# Reshaping a minibinder against the RuvABC endonuclease subunit

The binder covers a patch of nonpolar strand and loop residues, edged with charged and polar groups, on the endonuclease subunit of the bacterial Holliday junction resolvasome RuvABC.

Target sequence: MNKPTAFIGIDPGKSGAIALLAEDAAQVQVLDYPGTPDIAASIVRDWCAGFRVLLCALERVQAFPKQGASSTFVFGTNYGIWQGILATLGVPHVMPTPREWQKGLVRKTDGTDPKGRTLAVARRLFPPAQFPAVDISRKKHDGRADALLLAWWARKQTVSQ

Starting binder, 84 residues: GLAELEAEFKEAYREAAAVARKDPEYLEIAGNLERLARSGNVRVARVILKVSKKEVRDDPELARMIRRTLRLRRRVKRARKAAQ

Backbone model:
């Protein structure tokens, strides 16, 4: 049997998340970063077993000048873990900045602050009546919202003229 | 024919990847271009090549190589469709 096509979005960091979106937009999964590379690798491996993952959007790492060296190292390590997993499993990926993937998808009229905007857009695209397994009901679920929108963006990028 | 065009397309992004790999600024792009060989998918190729084109606008040689690869991708897409 042919595996359905799907897309992955990754919001990196310890408070981040990973989402899978089937091409027909009927199957959606989102999980918080599980805290260990072994489990993160298992998630992607299991998704690749069930789906033909066509493209992953891994949000681009940003270095801020005032970030401490230890904090930058921990974030860079997590980012590198995702890249290693994707490379090993042969998952094609691109690394859009927040500005790039939000353009045309998230607008300033969607909310008063960046987290509220992405949550509002994600809730509109994945309403709980249609997606009961997607829990983005809390303010702390901004990482899940970002991952879902990154998967949506990846799918959108592959639509050919 | 199609086989020759497919080979030309593959060689084009491999050449672009080799050039990109020489510059630390473009290592991410080199990796993306190298992954095209494993994908074989013209939808993925389009996304990767367009992202790469944006990132290398200040390098005329690499930009030219990526634009050529994009033209070959379109020809491969059309040739595969005609062969169906």
């Amino acid at each position: 049997m042919n595996k359905p096509t799907a897309f992955i979005g990754i919001d990196p960091g310890k408070s981040g998340a990973i989402a899978l979106l089937a091409e027909d937009a009927a199957q959606v999964q989102v999980l918080d970063y599980p805290g260990t590379p072994d489990i993160a690798a298992s998630i992607v491996r299991d998704w690749c077993a069930g789906f033909r993952v066509l493209l992953c959007a891994l949000e681009r790492v940003q270095a801020f000048p005032k970030q401490g060296a230890s904090s930058t190292f921990v974030f860079g390590t997590n980012y590198g873990i995702w890249q290693g997993i994707l490379a090993t499993l042969g998952v094609p990926h691109v690394m859009p900045t927040p500005r790039e993937w939000q353009k045309g998808l998230v607008r300033k009229t969607d909310g008063t602050d960046p987290k509220g905007r992405t949550l509002a857009v994600a809730r509109r695209l994945f309403p709980p009546a249609q997606f009961p397994a997607v829990d983005i009901s809390r303010k702390k679920h901004d990482g899940r919202a970002d991952a879902l929108l990154l998967a949506w963006w990846a799918r959108k990028q592959t639509v050919s003229q | 024919g199609l086989a020759e065009l497919e080979a030309e397309f593959k060689e084009a992004y491999r050449e672009a990847a080799a050039v990109a790999r020489k510059d630390p600024e473009y290592l991410e792009i080199a990796g993306n271009l190298e992954r095209l060989a494993r994908s074989g998918n013209v939808r993925v190729a389009r996304v990767i090549l367009k992202v790469s084109k944006k990132e290398v606008r200040d390098d005329p040689e690499l930009a030219r190589m990526i634009r050529r690869t994009l033209r070959l991708r379109r020809r491969v897409k059309r040739a595969r469709k005609a062969a169906q």

Binder helix 3 lays Val44, Val47 and Val51 across target Leu54, Leu55, Pro92 and Val94. Around them, binder Arg43 pairs with target Glu23, and binder Glu28 and Glu55 with target Arg60. All structures and outcomes here are computed predictions, untested by experiment. Replacements always refer to the binder, and each mutant is compared with the working design, the best so far.

## 1. p.Asn41Val/p.Arg43Gln/p.Lys77Tyr

This mutant is predicted to be very harmful, and no reliable complex emerges. Glutamine cannot keep Arg43's salt bridge to target Glu23, a plausible cost, though Asn41's packing against target Leu54 and Lys77's hydrogen bond to target Ser160 are also at stake.

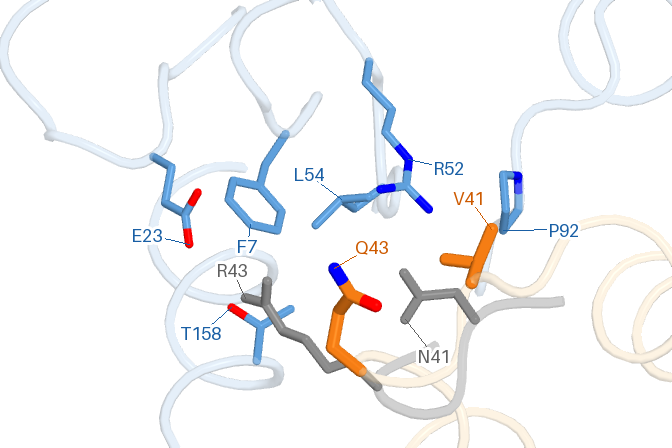
Positions of p.Arg43Gln/p.Asn41Val, with old side chains gray, new ones orange, and target residues, including Glu23, Leu54 and Thr158, blue. Throughout, dashed lines are the polar contacts of just the one model drawn; the discussion ignores those that don't recur across predictions.

## 2. p.Arg35Glu/p.Val51Phe/p.Arg57Lys

Predicted affinity increases greatly, and this becomes the working design. Where Val51 reached only target Val94, Phe51 also meets target Met95, Pro96, Glu100 and Trp153. The binder shifts, Glu35 settles against target Pro92, and Ile48 gains target Leu55; position 57 stays off the interface. The broad aromatic ring probably contributes, but it is not tested alone.

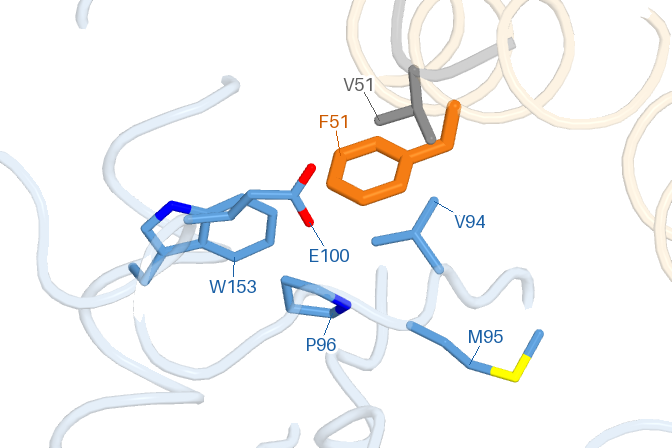
The p.Val51Phe replacement beside target Val94, Pro96 and Trp153.

## 3. p.Asn32Asp/p.Arg43Lys/p.Phe51Ser

Predicted affinity decreases sharply, and the binder cannot be placed with confidence. Serine is too small to reproduce Phe51's packing. Asn32's hydrogen bond to the target His93 backbone and Arg43's hold on target Glu23 and Thr158 may suffer too.

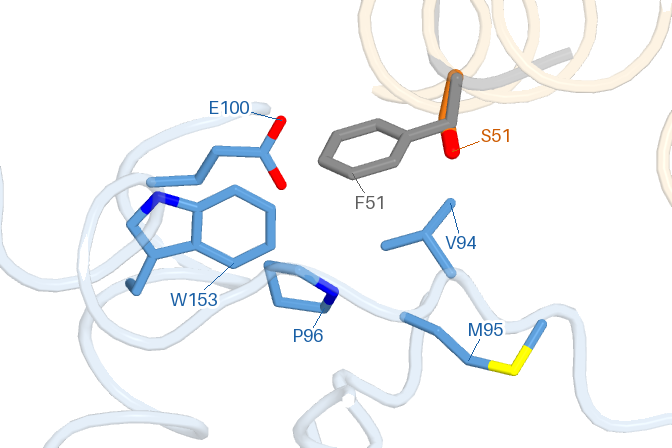
The p.Phe51Ser replacement, overlaid on the earlier pose, near target Val94 and Trp153.

## 4. p.Glu35His/p.Asn41Met/p.Val44Trp

These replacements are predicted to be strongly harmful. Previously Glu35 lay against target Pro92 and Val44 against target Leu54, which Asn41 only grazed. Tryptophan may be too bulky for the valine's place, but there is no dependable pose to check.

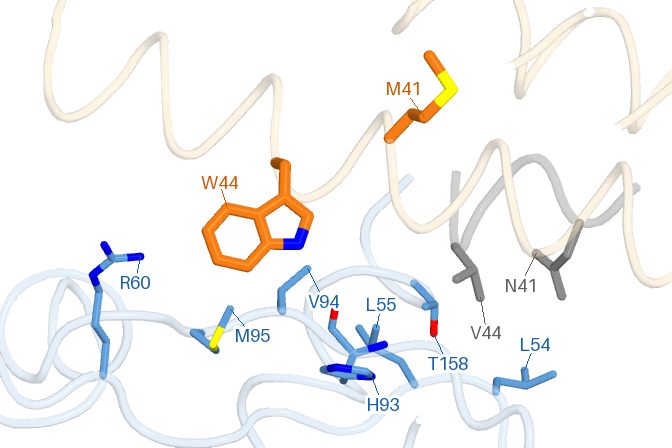
The p.Val44Trp/p.Asn41Met pair, overlaid on the earlier pose, near target Leu54 and Leu55.

## 5. p.Glu35Arg/p.Ile48Met/p.Lys54His

The result is a large decrease in predicted affinity. Arg35 loses the packing on target Pro92, Met48 that on target Leu55, and His54 the salt bridge to target Glu100, as expected of a shorter, mostly neutral side chain. Phe51 also leaves that glutamate. Val47 gains target Val94, apparently too little compensation.

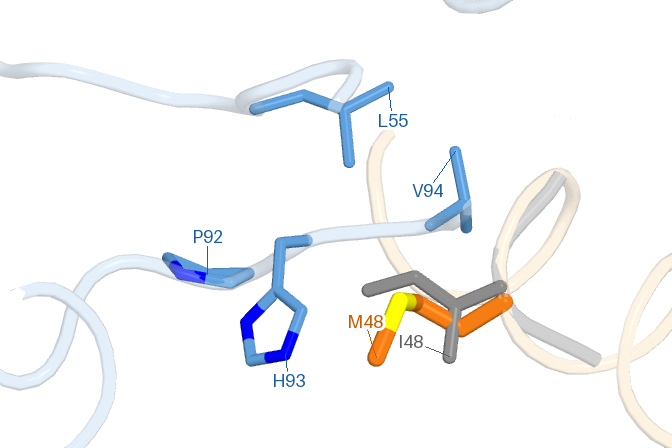
The p.Ile48Met replacement with target Leu55, Pro92, His93 and Val94.

## 6. p.Asn32Phe/p.Arg43Lys/p.Phe51Ser

This combination is predicted to be very harmful and yields no trustworthy pose. Phenylalanine cannot make Asn32's hydrogen bond to the target His93 backbone. Mutant 3 fares similarly with aspartate there, which casts suspicion on the shared Lys43 and Ser51.

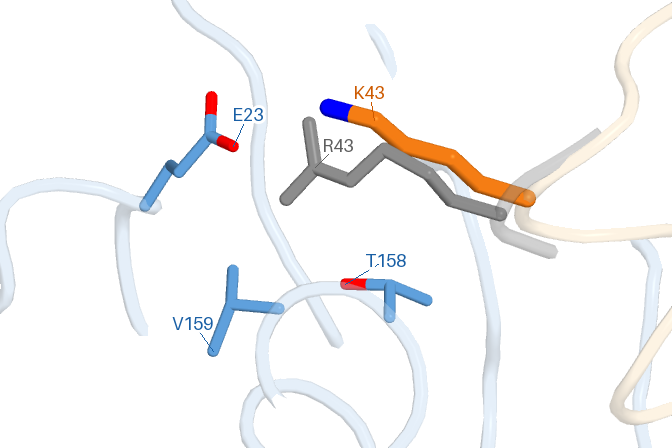
The p.Arg43Lys replacement near target Glu23, Thr158 and Val159.

## 7. p.Glu35Asn/p.Arg43Lys/p.Phe51Pro

Predicted affinity falls steeply, leaving the binding mode uncertain. Proline removes the ring that lay against target Pro96 and Trp153 and may distort binder helix 3. The other replacements put contacts with target Pro92 and Glu23 at risk.

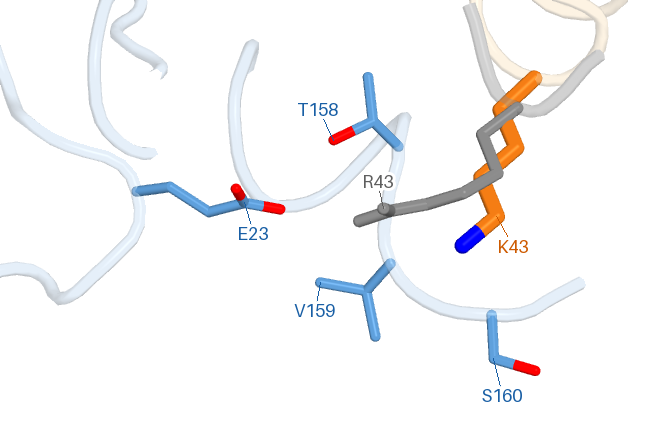
Target Glu23, Thr158 and Ser160 around p.Arg43Lys.

## 8. p.Glu35Arg/p.Arg43Lys/p.Phe51Ile

The mutant is predicted to be highly harmful, with no convincing complex. Isoleucine is nonpolar but lacks phenylalanine's reach and flat face, so shape may matter near target Trp153. The simultaneous loss of Glu35 and Arg43 prevents a firm conclusion.

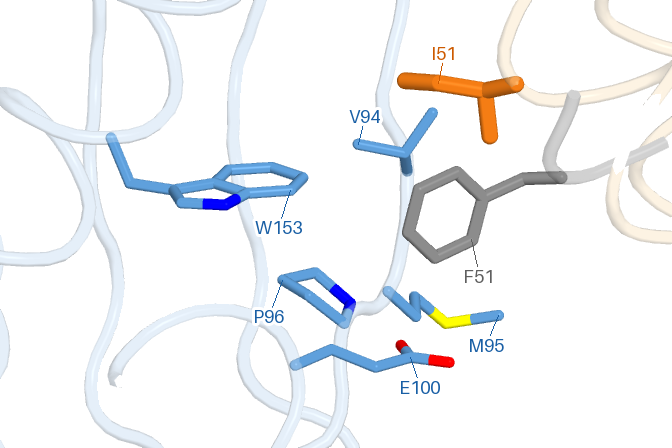
The p.Phe51Ile replacement beside target Val94, Pro96 and Trp153.

## 9. p.Tyr13Phe/p.Glu28Asp/p.Asp59His

This set is predicted to be helpful, and all of it is carried forward. Asp28 keeps the hydrogen bond and packing that Glu28 had with target His93, while positions 13 and 59 make no lasting target contact. Val47 gains target Val94 and Ile48 gains target Pro92, suggesting better seating of helix 3, though the cause is unclear.

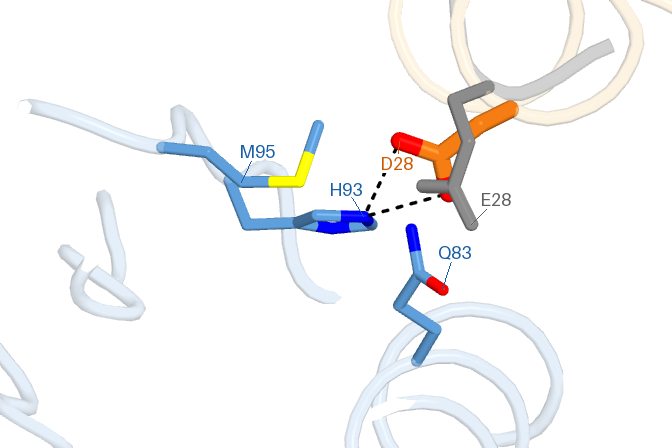
The p.Glu28Asp replacement with target Gln83, His93 and Met95.

## 10. p.Arg46Lys/p.Val47Ala/p.Phe51Ser

Predicted affinity decreases markedly, and no pose is reliable. Shrinking Val47 and Phe51 probably strips much of the cover from target Leu55, Val94 and Trp153. Lysine may also miss Arg46's hydrogen bond to the target Gln157 backbone.

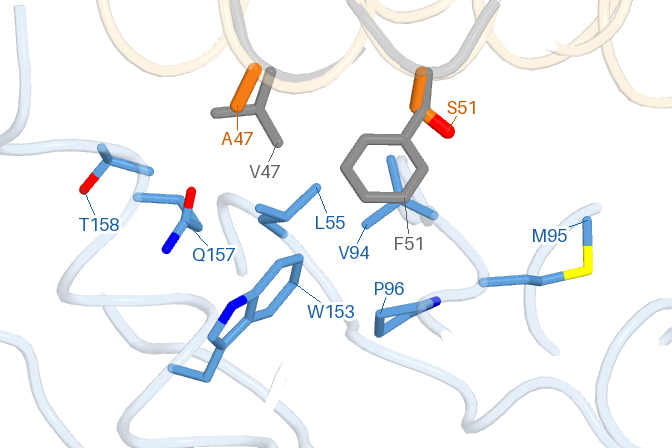
The p.Phe51Ser/p.Val47Ala pair, overlaid on the earlier pose, near target Leu55, Val94 and Trp153.

## 11. p.Asn32Leu/p.Arg46Leu/p.Glu55Asn

Together these are predicted to be very harmful. Leucines cannot supply the side-chain hydrogen bonds to the target backbone at His93 and Gln157, and neutral Asn55 cannot form a salt bridge with target Arg60. The binder's placement becomes uncertain, hinting that these polar links help position it.

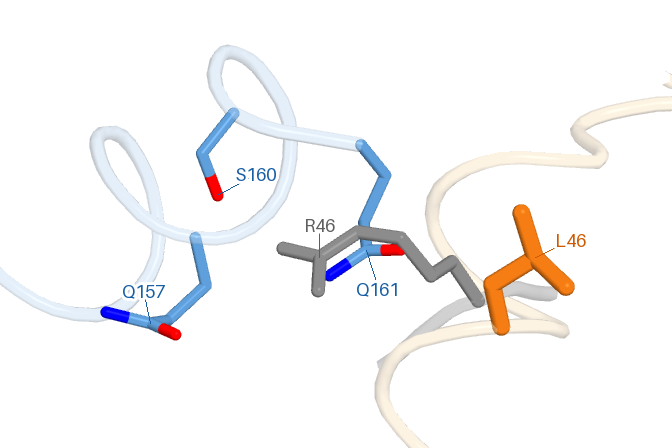
The p.Arg46Leu replacement near target Gln157, Ser160 and Gln161.

## 12. p.Asp28Asn/p.Glu35Thr/p.Val47Tyr

Predicted affinity drops a long way, without a credible pose. Val47 fitted among target Leu55, Val94 and Gln157, where tyrosine may be crowded. The contacts of Asp28 with target His93 and Glu35 with target Pro92 could also be disturbed.

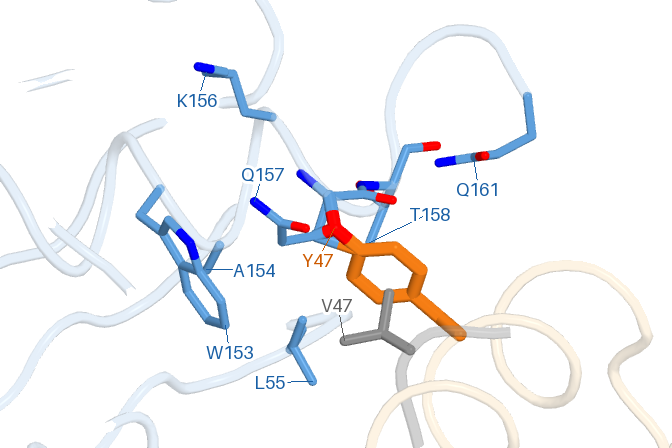
The p.Val47Tyr replacement among target Leu55, Trp153 and Gln157.

## 13. p.Glu35Tyr/p.Arg43Lys/p.Phe51Ile

This mutant is predicted to be severely harmful, and its docking is unresolved. As in mutant 8, Lys43 and Ile51 may fall short of target Glu23 and Trp153. Tyrosine at position 35, which faced target Pro92, brings no rescue.

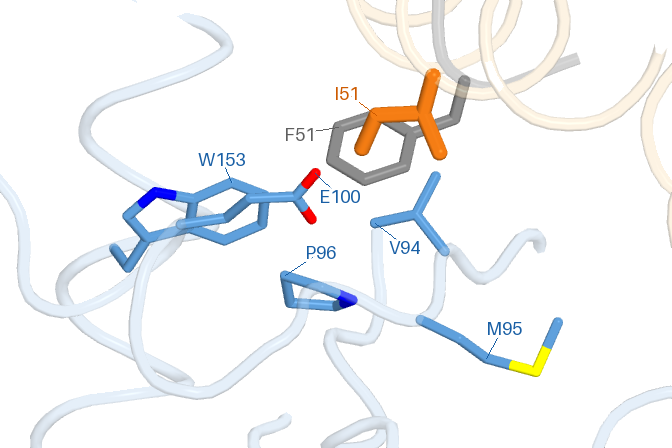
Target Val94, Met95 and Trp153 around p.Phe51Ile.

## 14. p.Asp23Asn/p.Thr69Leu/p.Leu70Arg

Predicted affinity increases, making this the working design. None of these positions, in a loop and helix 4, touches the target consistently before or after, and Ile48 actually loses target Pro92. The contacts do not explain the gain.

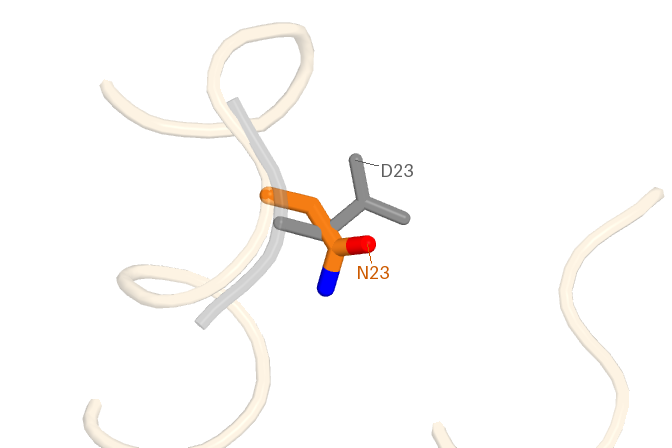
The p.Asp23Asn replacement, with no target residue near enough to draw.

## 15. p.Asn32Glu/p.Glu35Asp/p.Val44Ala

Here predicted affinity decreases greatly. Glu32 keeps the backbone hydrogen bond to target His93 and adds side-chain bonding and packing there, while Arg43 gains target Leu54 and Ile48 target Pro92. However, the shorter Asp35 leaves that proline, and Ala44 moves onto it from target Leu54. These losses may outweigh the added contacts.

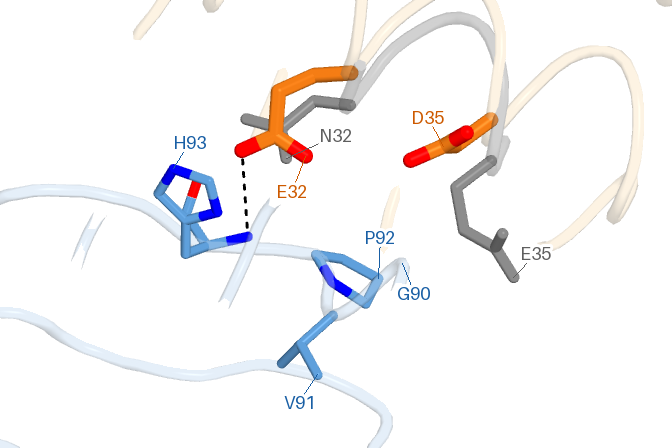
The p.Asn32Glu/p.Glu35Asp pair beside target Gly90, Pro92 and His93.

## 16. p.Asp28Gly/p.Val44Thr/p.His59Asn

The mutant is predicted to be harmful. Glycine gives up Asp28's packing on target His93 and its hydrogen bond, which now goes to target Gln83. Thr44 only brushes target Leu54, perhaps because a hydroxyl suits this nonpolar spot poorly. Position 59 remains out of steady contact.

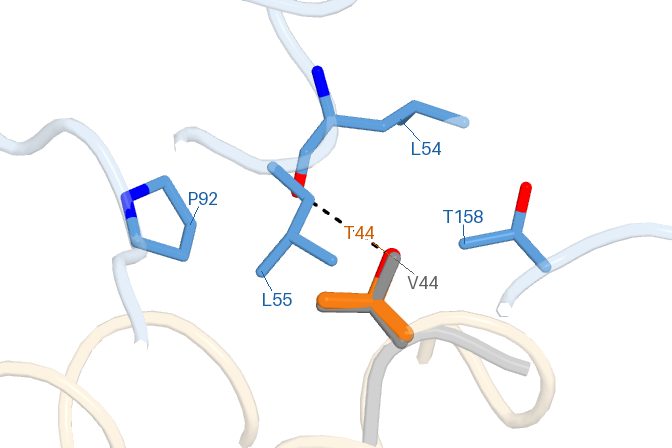
The p.Val44Thr replacement among target Leu54, Leu55, Pro92 and Thr158.

## 17. p.Arg43Lys/p.Arg46Lys/p.Val47Ala

Predicted affinity decreases sharply. Lys43 still rests on target Thr158 but loses the hydrogen bond to its backbone and the salt bridge to target Glu23. Lys46 loses the bond to the target Gln157 backbone, so charge alone seems a poor substitute for arginine's guanidinium group. Ala47 abandons target Leu55 and Val94, the binder shifts, and Phe51 leaves target Glu100.

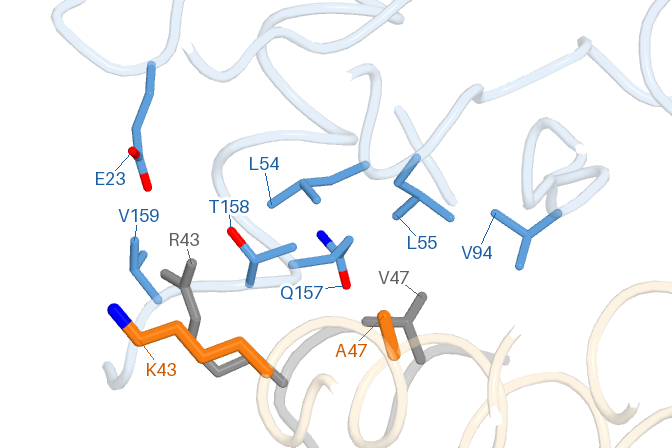
The p.Val47Ala/p.Arg43Lys pair near target Glu23, Leu55, Gln157 and Thr158.

## 18. p.Arg43Met/p.Phe51Val/p.Glu55Val

These replacements are predicted to be very harmful. Met43 retains only packing against target Thr158, Val51 reaches only target Val94, and Val55 loses the pairing with target Arg60. Lost salt bridges and reduced packing probably both contribute.

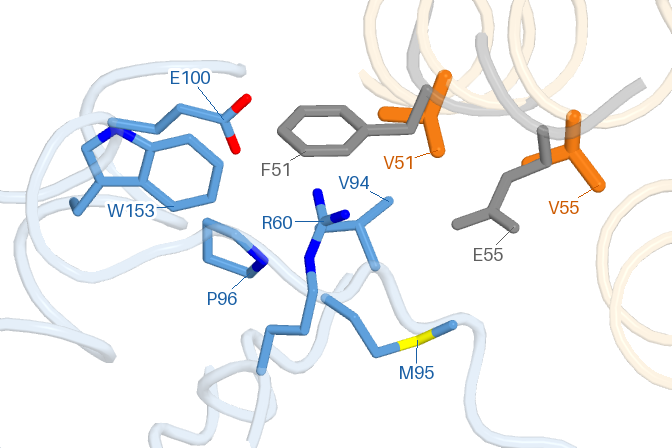
The p.Phe51Val/p.Glu55Val pair with target Arg60, Val94 and Trp153.

## The final design and what the target wants

Mutant 14 is the best overall, carrying the replacements of mutants 2, 9 and 14. Its interface is confidently modelled, and its predicted affinity is far above the starting design's.

Final sequence: GLAELEAEFKEAFREAAAVARKNPEYLDIAGNLEELARSGNVRVARVILKFSKKEVKDHPELARMIRRLRRLRRRVKRARKAAQ

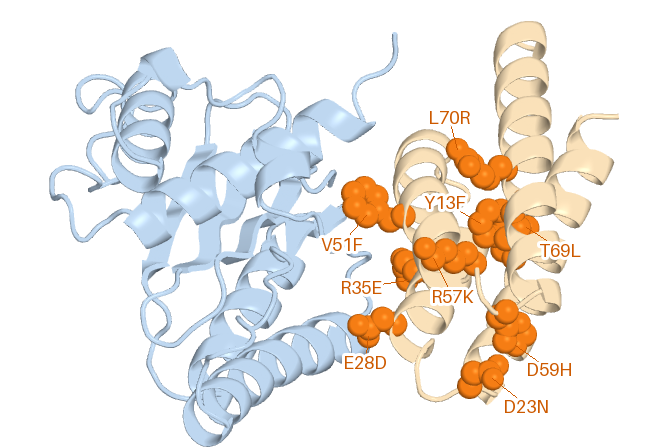
The final complex, with the target pale blue, the binder pale orange, and side chains that differ from the start as orange spheres.

Because replacements always come in groups, preferences at single positions are inferences. The predictions favor a nonpolar center on binder helix 3: aromatic Phe51 against target Val94, Met95, Pro96 and Trp153, compact Val47 against target Leu55 and Val94, and Val44 against target Leu54.

Around that center they favor Arg43 for target Glu23 and Thr158, Arg46 for the target Gln157 backbone, Lys54 for target Glu100, and Glu55 for target Arg60. On binder helix 2, they favor polar Asp28 and Asn32 to engage target Gln83 and His93, with Glu35 long enough to lie against target Pro92.

The predictions disfavor combinations that remove the ring at position 51, shrink or greatly enlarge the valines, exchange the interface arginines for lysine, or neutralize the charged rim.